User: The site on this DUF7572 family protein from Mycolicibacterium mixes acidic side chains with aromatic and aliphatic ones. How does a nanobody cover the greasy parts without burying charges that have no partner?

Target sequence: EFMAKATERTDVDLSGWAPGTRMFSTDDDQHFVVDADLEDYGHLRVVRRSTVILYCTETAGVTDLIPDFEFDPGTSHEEAVRLAGFTLGA

Starting nanobody: EVQLVESGGGVVQPGRSLRLSCAASGFTFSRITMHWVRQAPGKGLEWIGNIYLKGSTKYNPSLKSLVTISRDDSTNTLYLQMNSLRAEDTAIYYCARTGYVQGPDGYLNPYFASWGKGTLVTVSS

Modelled complex:
């Protein structure tokens, strides 16, 4: 059994989210945002935030901010998607 | 409904060890970072450490030699092992999970969204 494929969305307005937030949609019609605190910025501030995944609507809306997945600080967007059980599409 | 229930507290002599447990329900435990915090009498909350979903841990530097956090995802249980206990380790110990609030700049700011009721550890000769 192959894992569901997640493809990044570049066509959705993410202006309400922090810089560096990326959004993905799966081939089984799920959607999620990934908030990762990028290394260069985090290194300058000494303290790094966890990388989180939140399921969302197709327009990046959420009803709460309780993460569906929470990963070690420094986890990249791509690594987080794979750790959540998806394969990345091109 | 999210529930976190700590157990294993009690009165122990200095120098002894104690293992605390936290039984979790109402969420997918295996996907979430879990934390231990404590509050000594008359003091604020002190973060002890956390454990991420893959099992890696981080600790408060002042406590890292004395504590070990582990988790068992098959039983939804979080553990805190404390060694070489001292009188200053007397506190109520809580397990917690994080939630987030979004600031006006869009950044997610963590807070402890769910707490247990705590378990009291008293270190006394």
């Amino acid at each position: 059994e192959f894992m569901a494929k997640a493809t990044e969305r570049t066509d959705v307005d993410l202006s309400g989210w922090a810089p560096g937030t990326r959004m993905f949609s799966t081939d089984d019609d799920q959607h999620f945002v990934v908030d990762a605190d990028l290394e260069d910025y985090g290194h300058l501030r000494v303290v790094r935030r966890s990388t989180v995944i939140l399921y969302c609507t197709e327009t990046a809306g959420v009803t709460d901010l309780i993460p569906d997945f929470e990963f070690d600080p420094g986890t990249s967007h791509e690594e987080a998607v794979r750790l959540a059980g998806f394969t990345l599409g091109a | 409904e999210v529930q976190l229930v700590e157990s294993g507290g009690g009165v122990v002599q200095p120098g002894r060890s104690l293992r605390l447990s936290c039984a979790a329900s109402g969420f997918t435990f295996s996907r979430i970072t879990m934390h231990w915090v404590r509050q000594a009498p008359g003091k604020g909350l002190e973060w002890i450490g956390n454990i991420y979903l893959k099992g890696s841990t981080k600790y408060n530097p002042s406590l890292k030699s004395l504590v070990t956090i582990s988790r068992d995802d098959s039983t939804n249980t979080l553990y805190l092992q404390m060694n070489s206990l001292r009188a200053e380790d007397t506190a109520i110990y809580y397990c917690a999970r994080t939630g987030y609030v979004q600031g006006p700049d869009g950044y997610l700011n963590p807070y402890f969204a769910s707490w247990g009721k705590g378990t009291l550890v008293t270190v006394s000769s």

Reply: We can examine that step by step, comparing each variant with the incumbent, the best design so far. Every structure and binding effect here is a computed prediction, not a measurement. Swaps are always in the binder, and numbering runs sequentially along each chain, with no antibody scheme.

User: Start with L53I in CDR2. Which word fits its predicted binding, stronger or weaker?

Reply: Stronger, by a large predicted margin. The starting design cannot be placed reliably on the target, whereas this variant settles with I53 against target F71. The two side chains are isomers, so shape is the likely cause: branching nearer the backbone may suit that ring or steady the loop. L53I is carried forward.

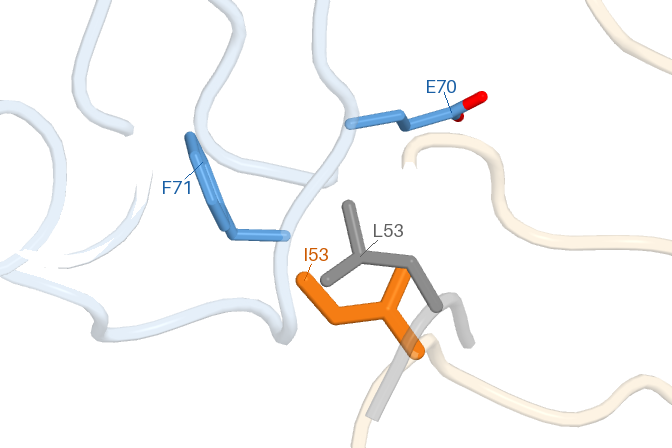
L53I beside target E70 and F71, with the old side chain gray, the new one orange and target residues blue. Dashes in these pictures mark polar contacts in a single prediction; the text counts only contacts that most of the models share.

User: I'm thinking about I53Y with Y100L. Worth it?

Reply: Probably not; binding is predicted to fall sharply. In the incumbent, I53 meets target F71, while Y100 in CDR3 lies against target V52 and P67, hydrogen-bonds to E70 and pairs backbones with L65. The variant has no dependable placement. Leucine lacks tyrosine's ring and hydroxyl, and tyrosine may crowd position 53, but either swap could be responsible.

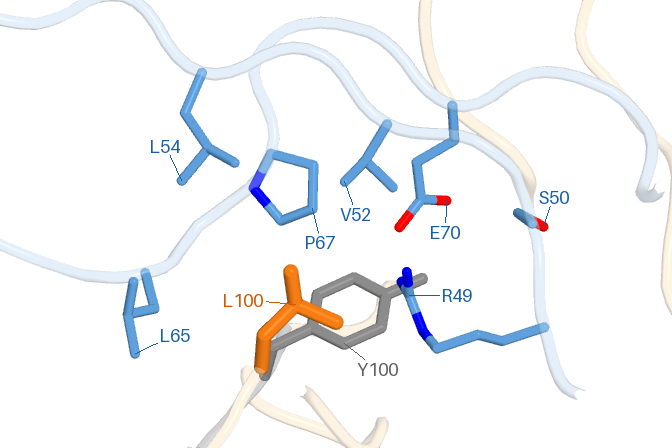
Y100L among target V52, L65, P67 and E70.

User: Can you tell me whether V101T with Q102R improves the predicted affinity?

Reply: Yes, predicted affinity improves. In CDR3, position 101 only grazes target L65 as either residue. Q102 hydrogen-bonds to the backbone of target G16, whereas R102 rests against target W17 and L65. Arginine's long chain and flat charged tip suit such aliphatic and aromatic neighbours, although the gain belongs to the pair. Both swaps join the incumbent.

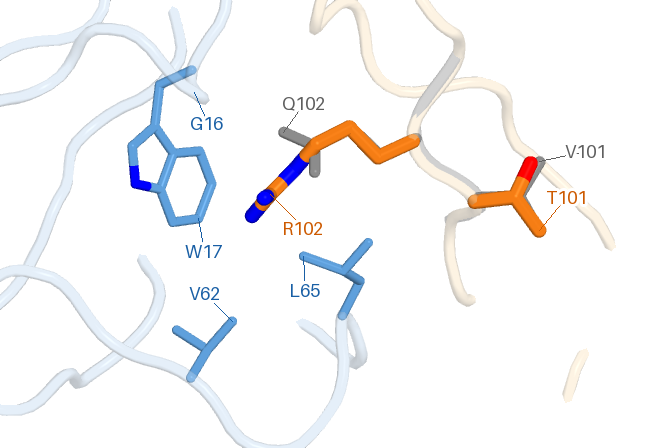
Q102R and V101T near target G16, W17, V62 and L65.

User: Would one expect K54S to bind less well than the incumbent?

Reply: No, comparable binding is expected. K54 in CDR2 forms a salt bridge with target E79 and leans on L83. Serine instead hydrogen-bonds to target D72, while binder S56 loses its own bond to that residue. The salt bridge may be worth little overall, as is common when water competes for the charges. The incumbent keeps K54.

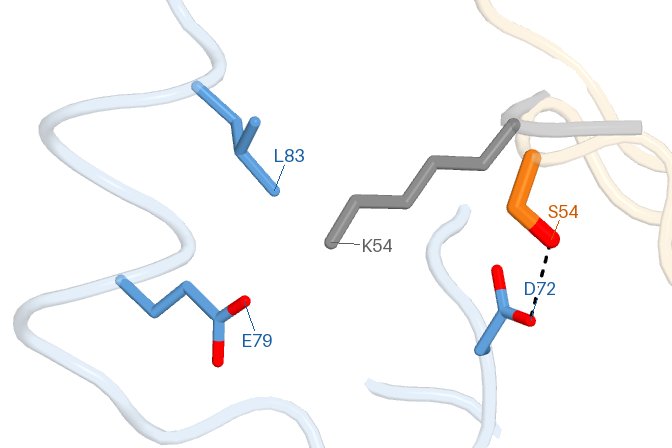
K54S with target D72, E79 and L83.

User: Could T98K boost binding in the prediction?

Reply: No, it is predicted to reduce binding. T98 in CDR3 hydrogen-bonds to target E70. Lysine forms no salt bridge in its place and only brushes target I66 and P67, while binder R97 loses its bond to the backbone of target P67. A positive charge near an acid apparently needs the geometry to meet it.

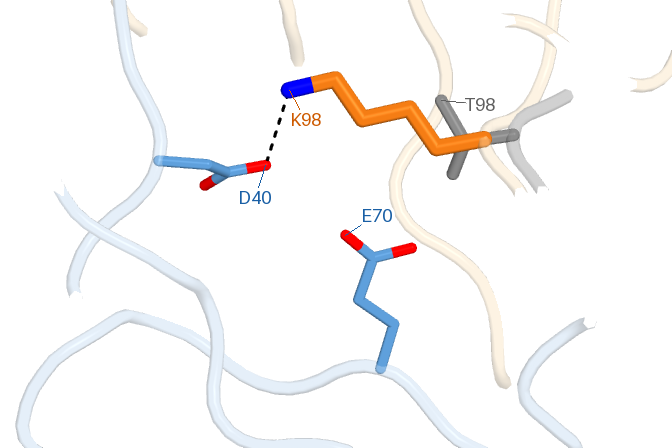
T98K with target D40 and E70.

User: Stronger or weaker: which is predicted for Y100W?

Reply: Much weaker binding is predicted. Y100 combines packing against target V52 and P67 with hydrogen bonds to E70 and the L65 backbone; with tryptophan, no convincing complex emerges. The larger ring may not fit, and it cannot put a hydrogen-bond donor where tyrosine holds its hydroxyl.

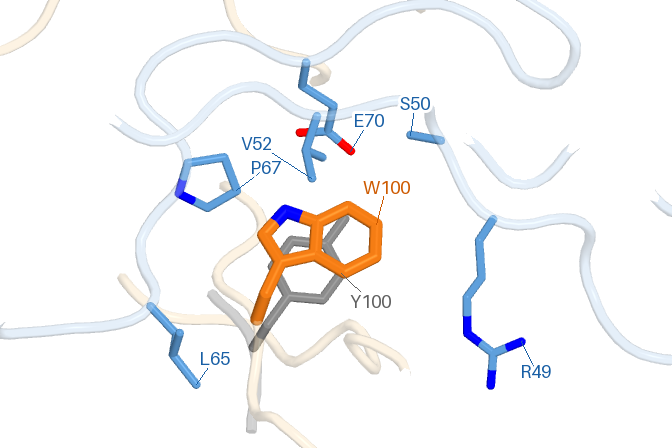
Y100W among target R49, S50, V52, L65, P67 and E70.

User: Is I53S together with Y107S worth trying?

Reply: Probably not; a large loss of binding is predicted. S53 trades packing against target F71 for a hydrogen bond to the E70 backbone, and binder T33 gains a backbone bond to target E70. In CDR3, Y107 covers target A18 and P19, but S107 merely skims A18 and R49. The new polar bonds seem a poor exchange for two nonpolar contacts, though each swap's share is unknown.

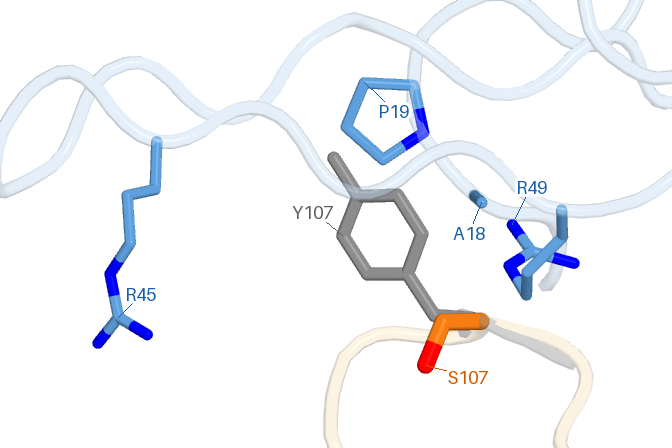
Y107S near target A18, P19, R45 and R49.

User: Does Y107L improve the computed affinity?

Reply: No, computed affinity is about steady. Leucine keeps tyrosine's contact with target A18 while giving up P19. This suggests that a sizeable hydrophobic side chain is enough here, without a ring or hydroxyl. Y107 stays in the incumbent.

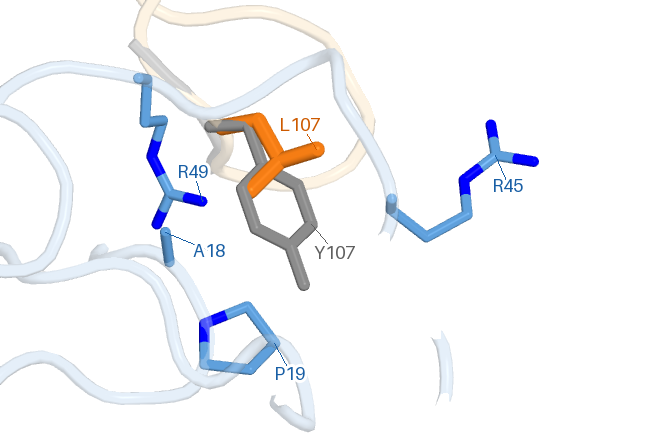
Y107L near target A18, P19, R45 and R49.

User: Is T33H expected to bind less well than the incumbent?

Reply: Yes, far weaker binding is predicted. T33 in CDR1 sits against target E70 and bonds to its backbone. Histidine still engages E70, adds packing against target F71, and hydrogen-bonds to target S50 and the F71 backbone. Binder I32 also gains contact with target E70, while binder S56 loses its bond to target D72. These mostly richer contacts do not explain so large a drop; strain from the bulkier ring is one possibility.

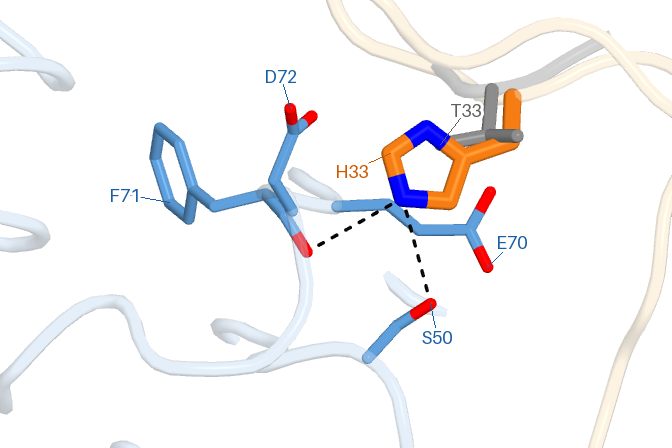
T33H with target S50, E70, F71 and D72.

User: Might Y111V strengthen the modelled binding?

Reply: No, modelled binding falls steeply. Y111 in CDR3 has only a glancing contact with target I66, and valine has no lasting contact at all. Binder I32 also comes away from target F69, so the tyrosine may matter mainly as a support for the binding loops.

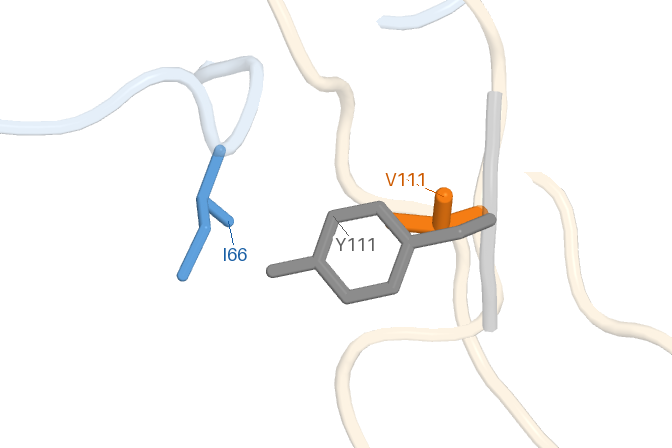
Y111V beside target I66.

User: Pick the word for Y107E's predicted binding: stronger or weaker?

Reply: Weaker, in the prediction. Tyrosine's packing over target A18 and P19 shrinks to a light touch on A18. Since leucine is tolerated here, the likely trouble is that a water-loving carboxylate makes a poor cover for this nonpolar loop surface.

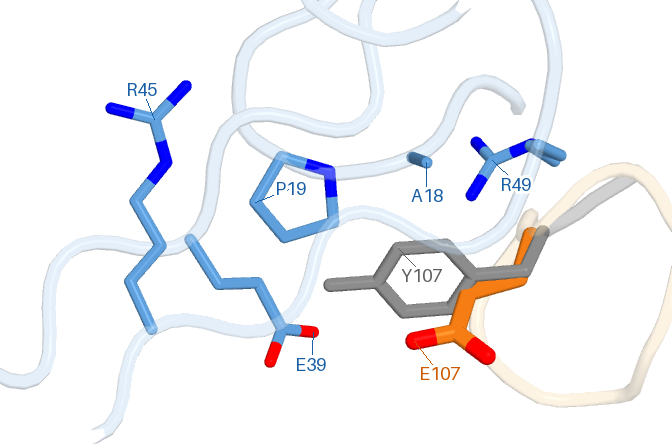
Y107E with target A18, P19, E39, R45 and R49.

User: How about Y100W plus Y107K? Worth it?

Reply: Probably not; binding is predicted to fall a long way. The incumbent's two tyrosines cover target V52 and P67 and the A18–P19 stretch, but this variant's position is too uncertain to assign contacts. Y100W has that effect alone, so the step says little about lysine at 107.

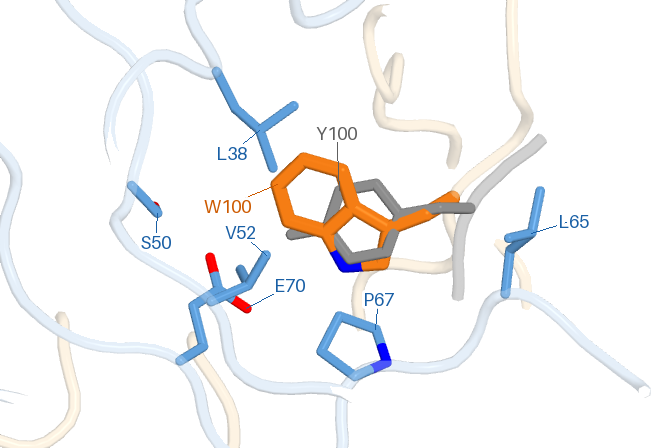
Y100W among target L38, S50, V52, L65, P67 and E70.

User: Tell me whether T98Y improves the predicted affinity.

Reply: Yes, predicted affinity rises. Threonine's hydrogen bond to target E70 gives way to tyrosine packing against the same residue. Glutamate has methylene groups as well as a charge, and a broad ring may cover them better than a short threonine or a flexible lysine does. T98Y joins L53I, V101T and Q102R in the incumbent.

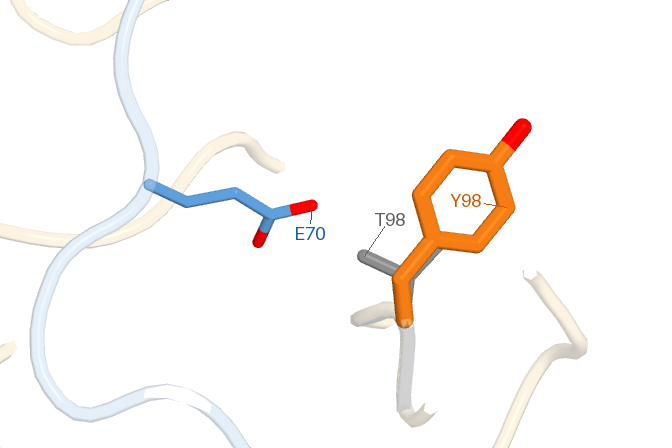
T98Y beside target E70.

User: Would one expect R97L to bind less well than this incumbent?

Reply: Yes, much weaker binding is expected. R97 in CDR3 hydrogen-bonds to the backbone of target P67; leucine's side chain cannot, and settles against target I66 instead. Binder I32 also loses target F69, and binder R102 and L108 both lose target L65. Such scattered losses suggest that the arginine helps hold the loops in register.

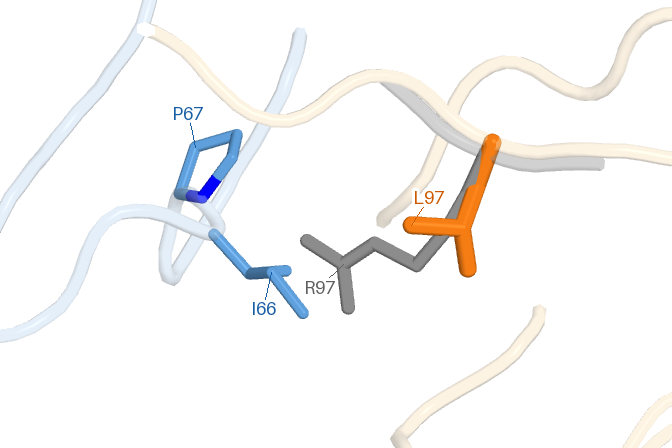
R97L with target I66 and P67.

User: Could Y52E with Y98N boost the computed binding?

Reply: No, computed binding is greatly reduced. In the incumbent, Y52 in CDR2 lies on target D72 and P73, and Y98 on target E70. The variant finds no trustworthy arrangement. Both rings are gone, and the new glutamate could repel target D72, but this step cannot separate those effects.

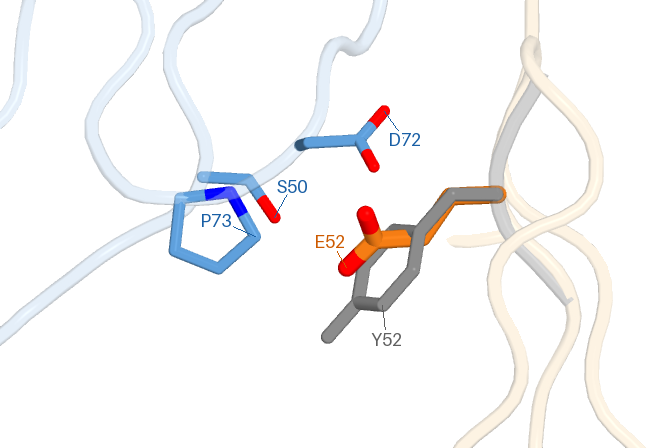
Y52E, laid onto the earlier design's pose, with target S50, D72 and P73.

User: For T33A with G106L, is the predicted binding stronger or weaker?

Reply: Neither; predicted binding is about equal. A33 keeps the packing against target E70 and makes a backbone hydrogen bond to it. In CDR3, G106 pairs backbones with target A18, whereas L106 lies across target G16, W17 and A18, and binder R102 loses contact with that tryptophan. Gains and losses may cancel. Neither swap is carried forward.

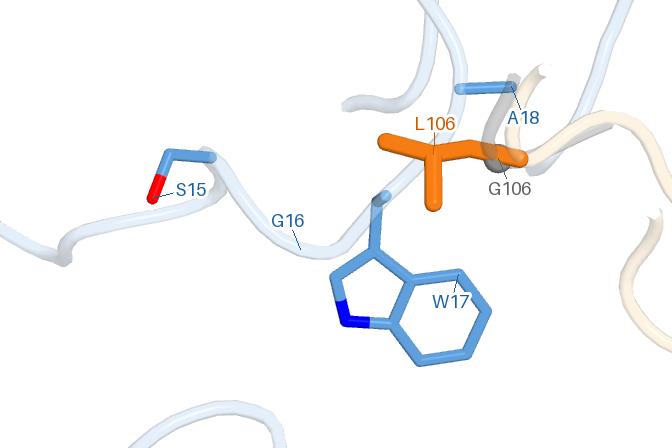
G106L beside target S15, G16, W17 and A18.

User: I'm considering R102L. Is it worthwhile?

Reply: Probably not; binding is predicted to fall. Arginine spans target W17 and L65, but leucine reaches only W17. Binder Y107 also loses target P19, and binder L108 loses target L65. Reach seems to count for more than greasiness at this position, perhaps because it helps seat the rest of CDR3.

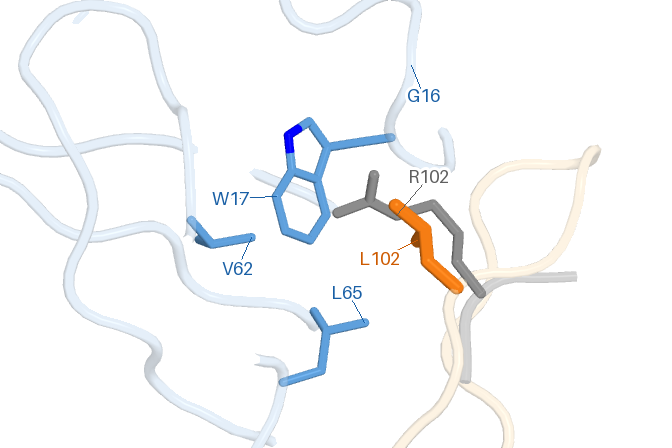
R102L near target G16, W17, V62 and L65.

User: Do I32V and Y107G together improve the modelled affinity?

Reply: No, modelled affinity drops heavily. I32 in CDR1 rests on target F69, whereas valine only skirts target P67, D68 and E70. Y107 covers target A18, P19 and R49 in this incumbent, and glycine hardly reaches A18. Binder R102 gains a bond to the backbone of target G16, apparently too little to offset the lost packing. Neither swap can be singled out.

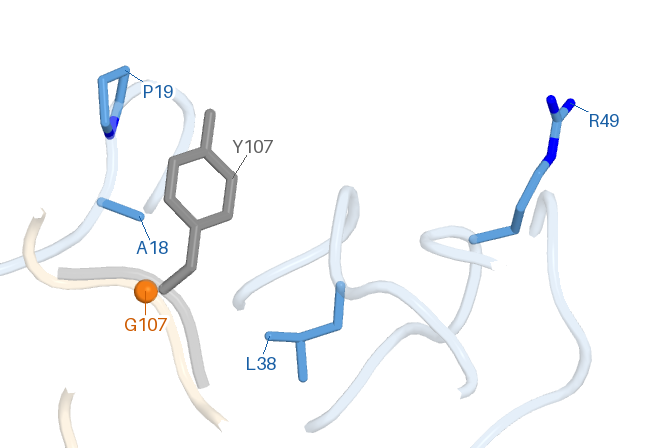
Y107G with target A18, P19, L38 and R49.

User: Would I32G alone be expected to bind less well than the incumbent?

Reply: Yes, its predicted binding is far weaker. Glycine gives up target F69 and makes only faint contact with E70. Binder R97 loses its bond to the backbone of target P67, and binder R102 slips off target L65. Isoleucine probably both covers the phenylalanine and braces the neighbouring loop, which a flexible glycine cannot do.

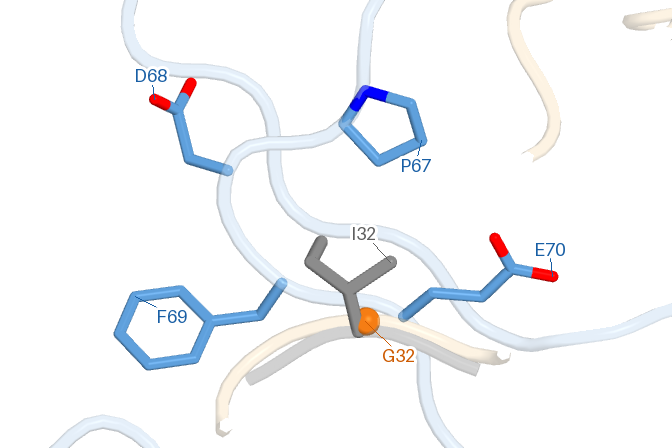
I32G beside target P67, D68, F69 and E70.

User: Which design ranks highest overall?

Reply: The incumbent carrying L53I, T98Y, V101T and Q102R. It is predicted to bind far better than the start, with moderate confidence in its modelled interface.

Final sequence: EVQLVESGGGVVQPGRSLRLSCAASGFTFSRITMHWVRQAPGKGLEWIGNIYIKGSTKYNPSLKSLVTISRDDSTNTLYLQMNSLRAEDTAIYYCARYGYTRGPDGYLNPYFASWGKGTLVTVSS

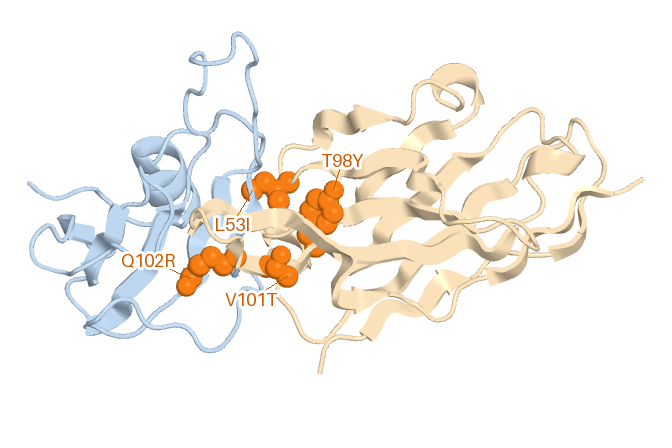
The whole final complex, with the target pale blue, the binder pale orange and side chains that differ from the start as orange spheres.

User: So what does this target want from a binder?

Reply: The predictions favor closely fitted packing along target F69, E70 and F71, supplied by isoleucines at binder positions 32 and 53 and a tyrosine at 98, with a small residue at 33. In CDR3 they favor R97 for its bond to the target backbone, Y100 for its combined packing and hydrogen bonding, and a long arginine at 102 spanning target W17 and L65. Binder position 107 takes a sizeable hydrophobic side chain, tyrosine or leucine, and Y111 is worth keeping despite its slight contact. Binder Y52 covers target D72 and P73, though its own contribution is not isolated, while the salt bridge from binder K54 appears dispensable.

They disfavor histidine at binder position 33, leucine at 97 or 102, lysine at 98, tryptophan at 100, glutamate at 107 and valine at 111, as well as stripping the side chain from 32. Even beside this target's acids, the predictions tend to reward a snug fit more than an added charge or an extra hydrogen bond.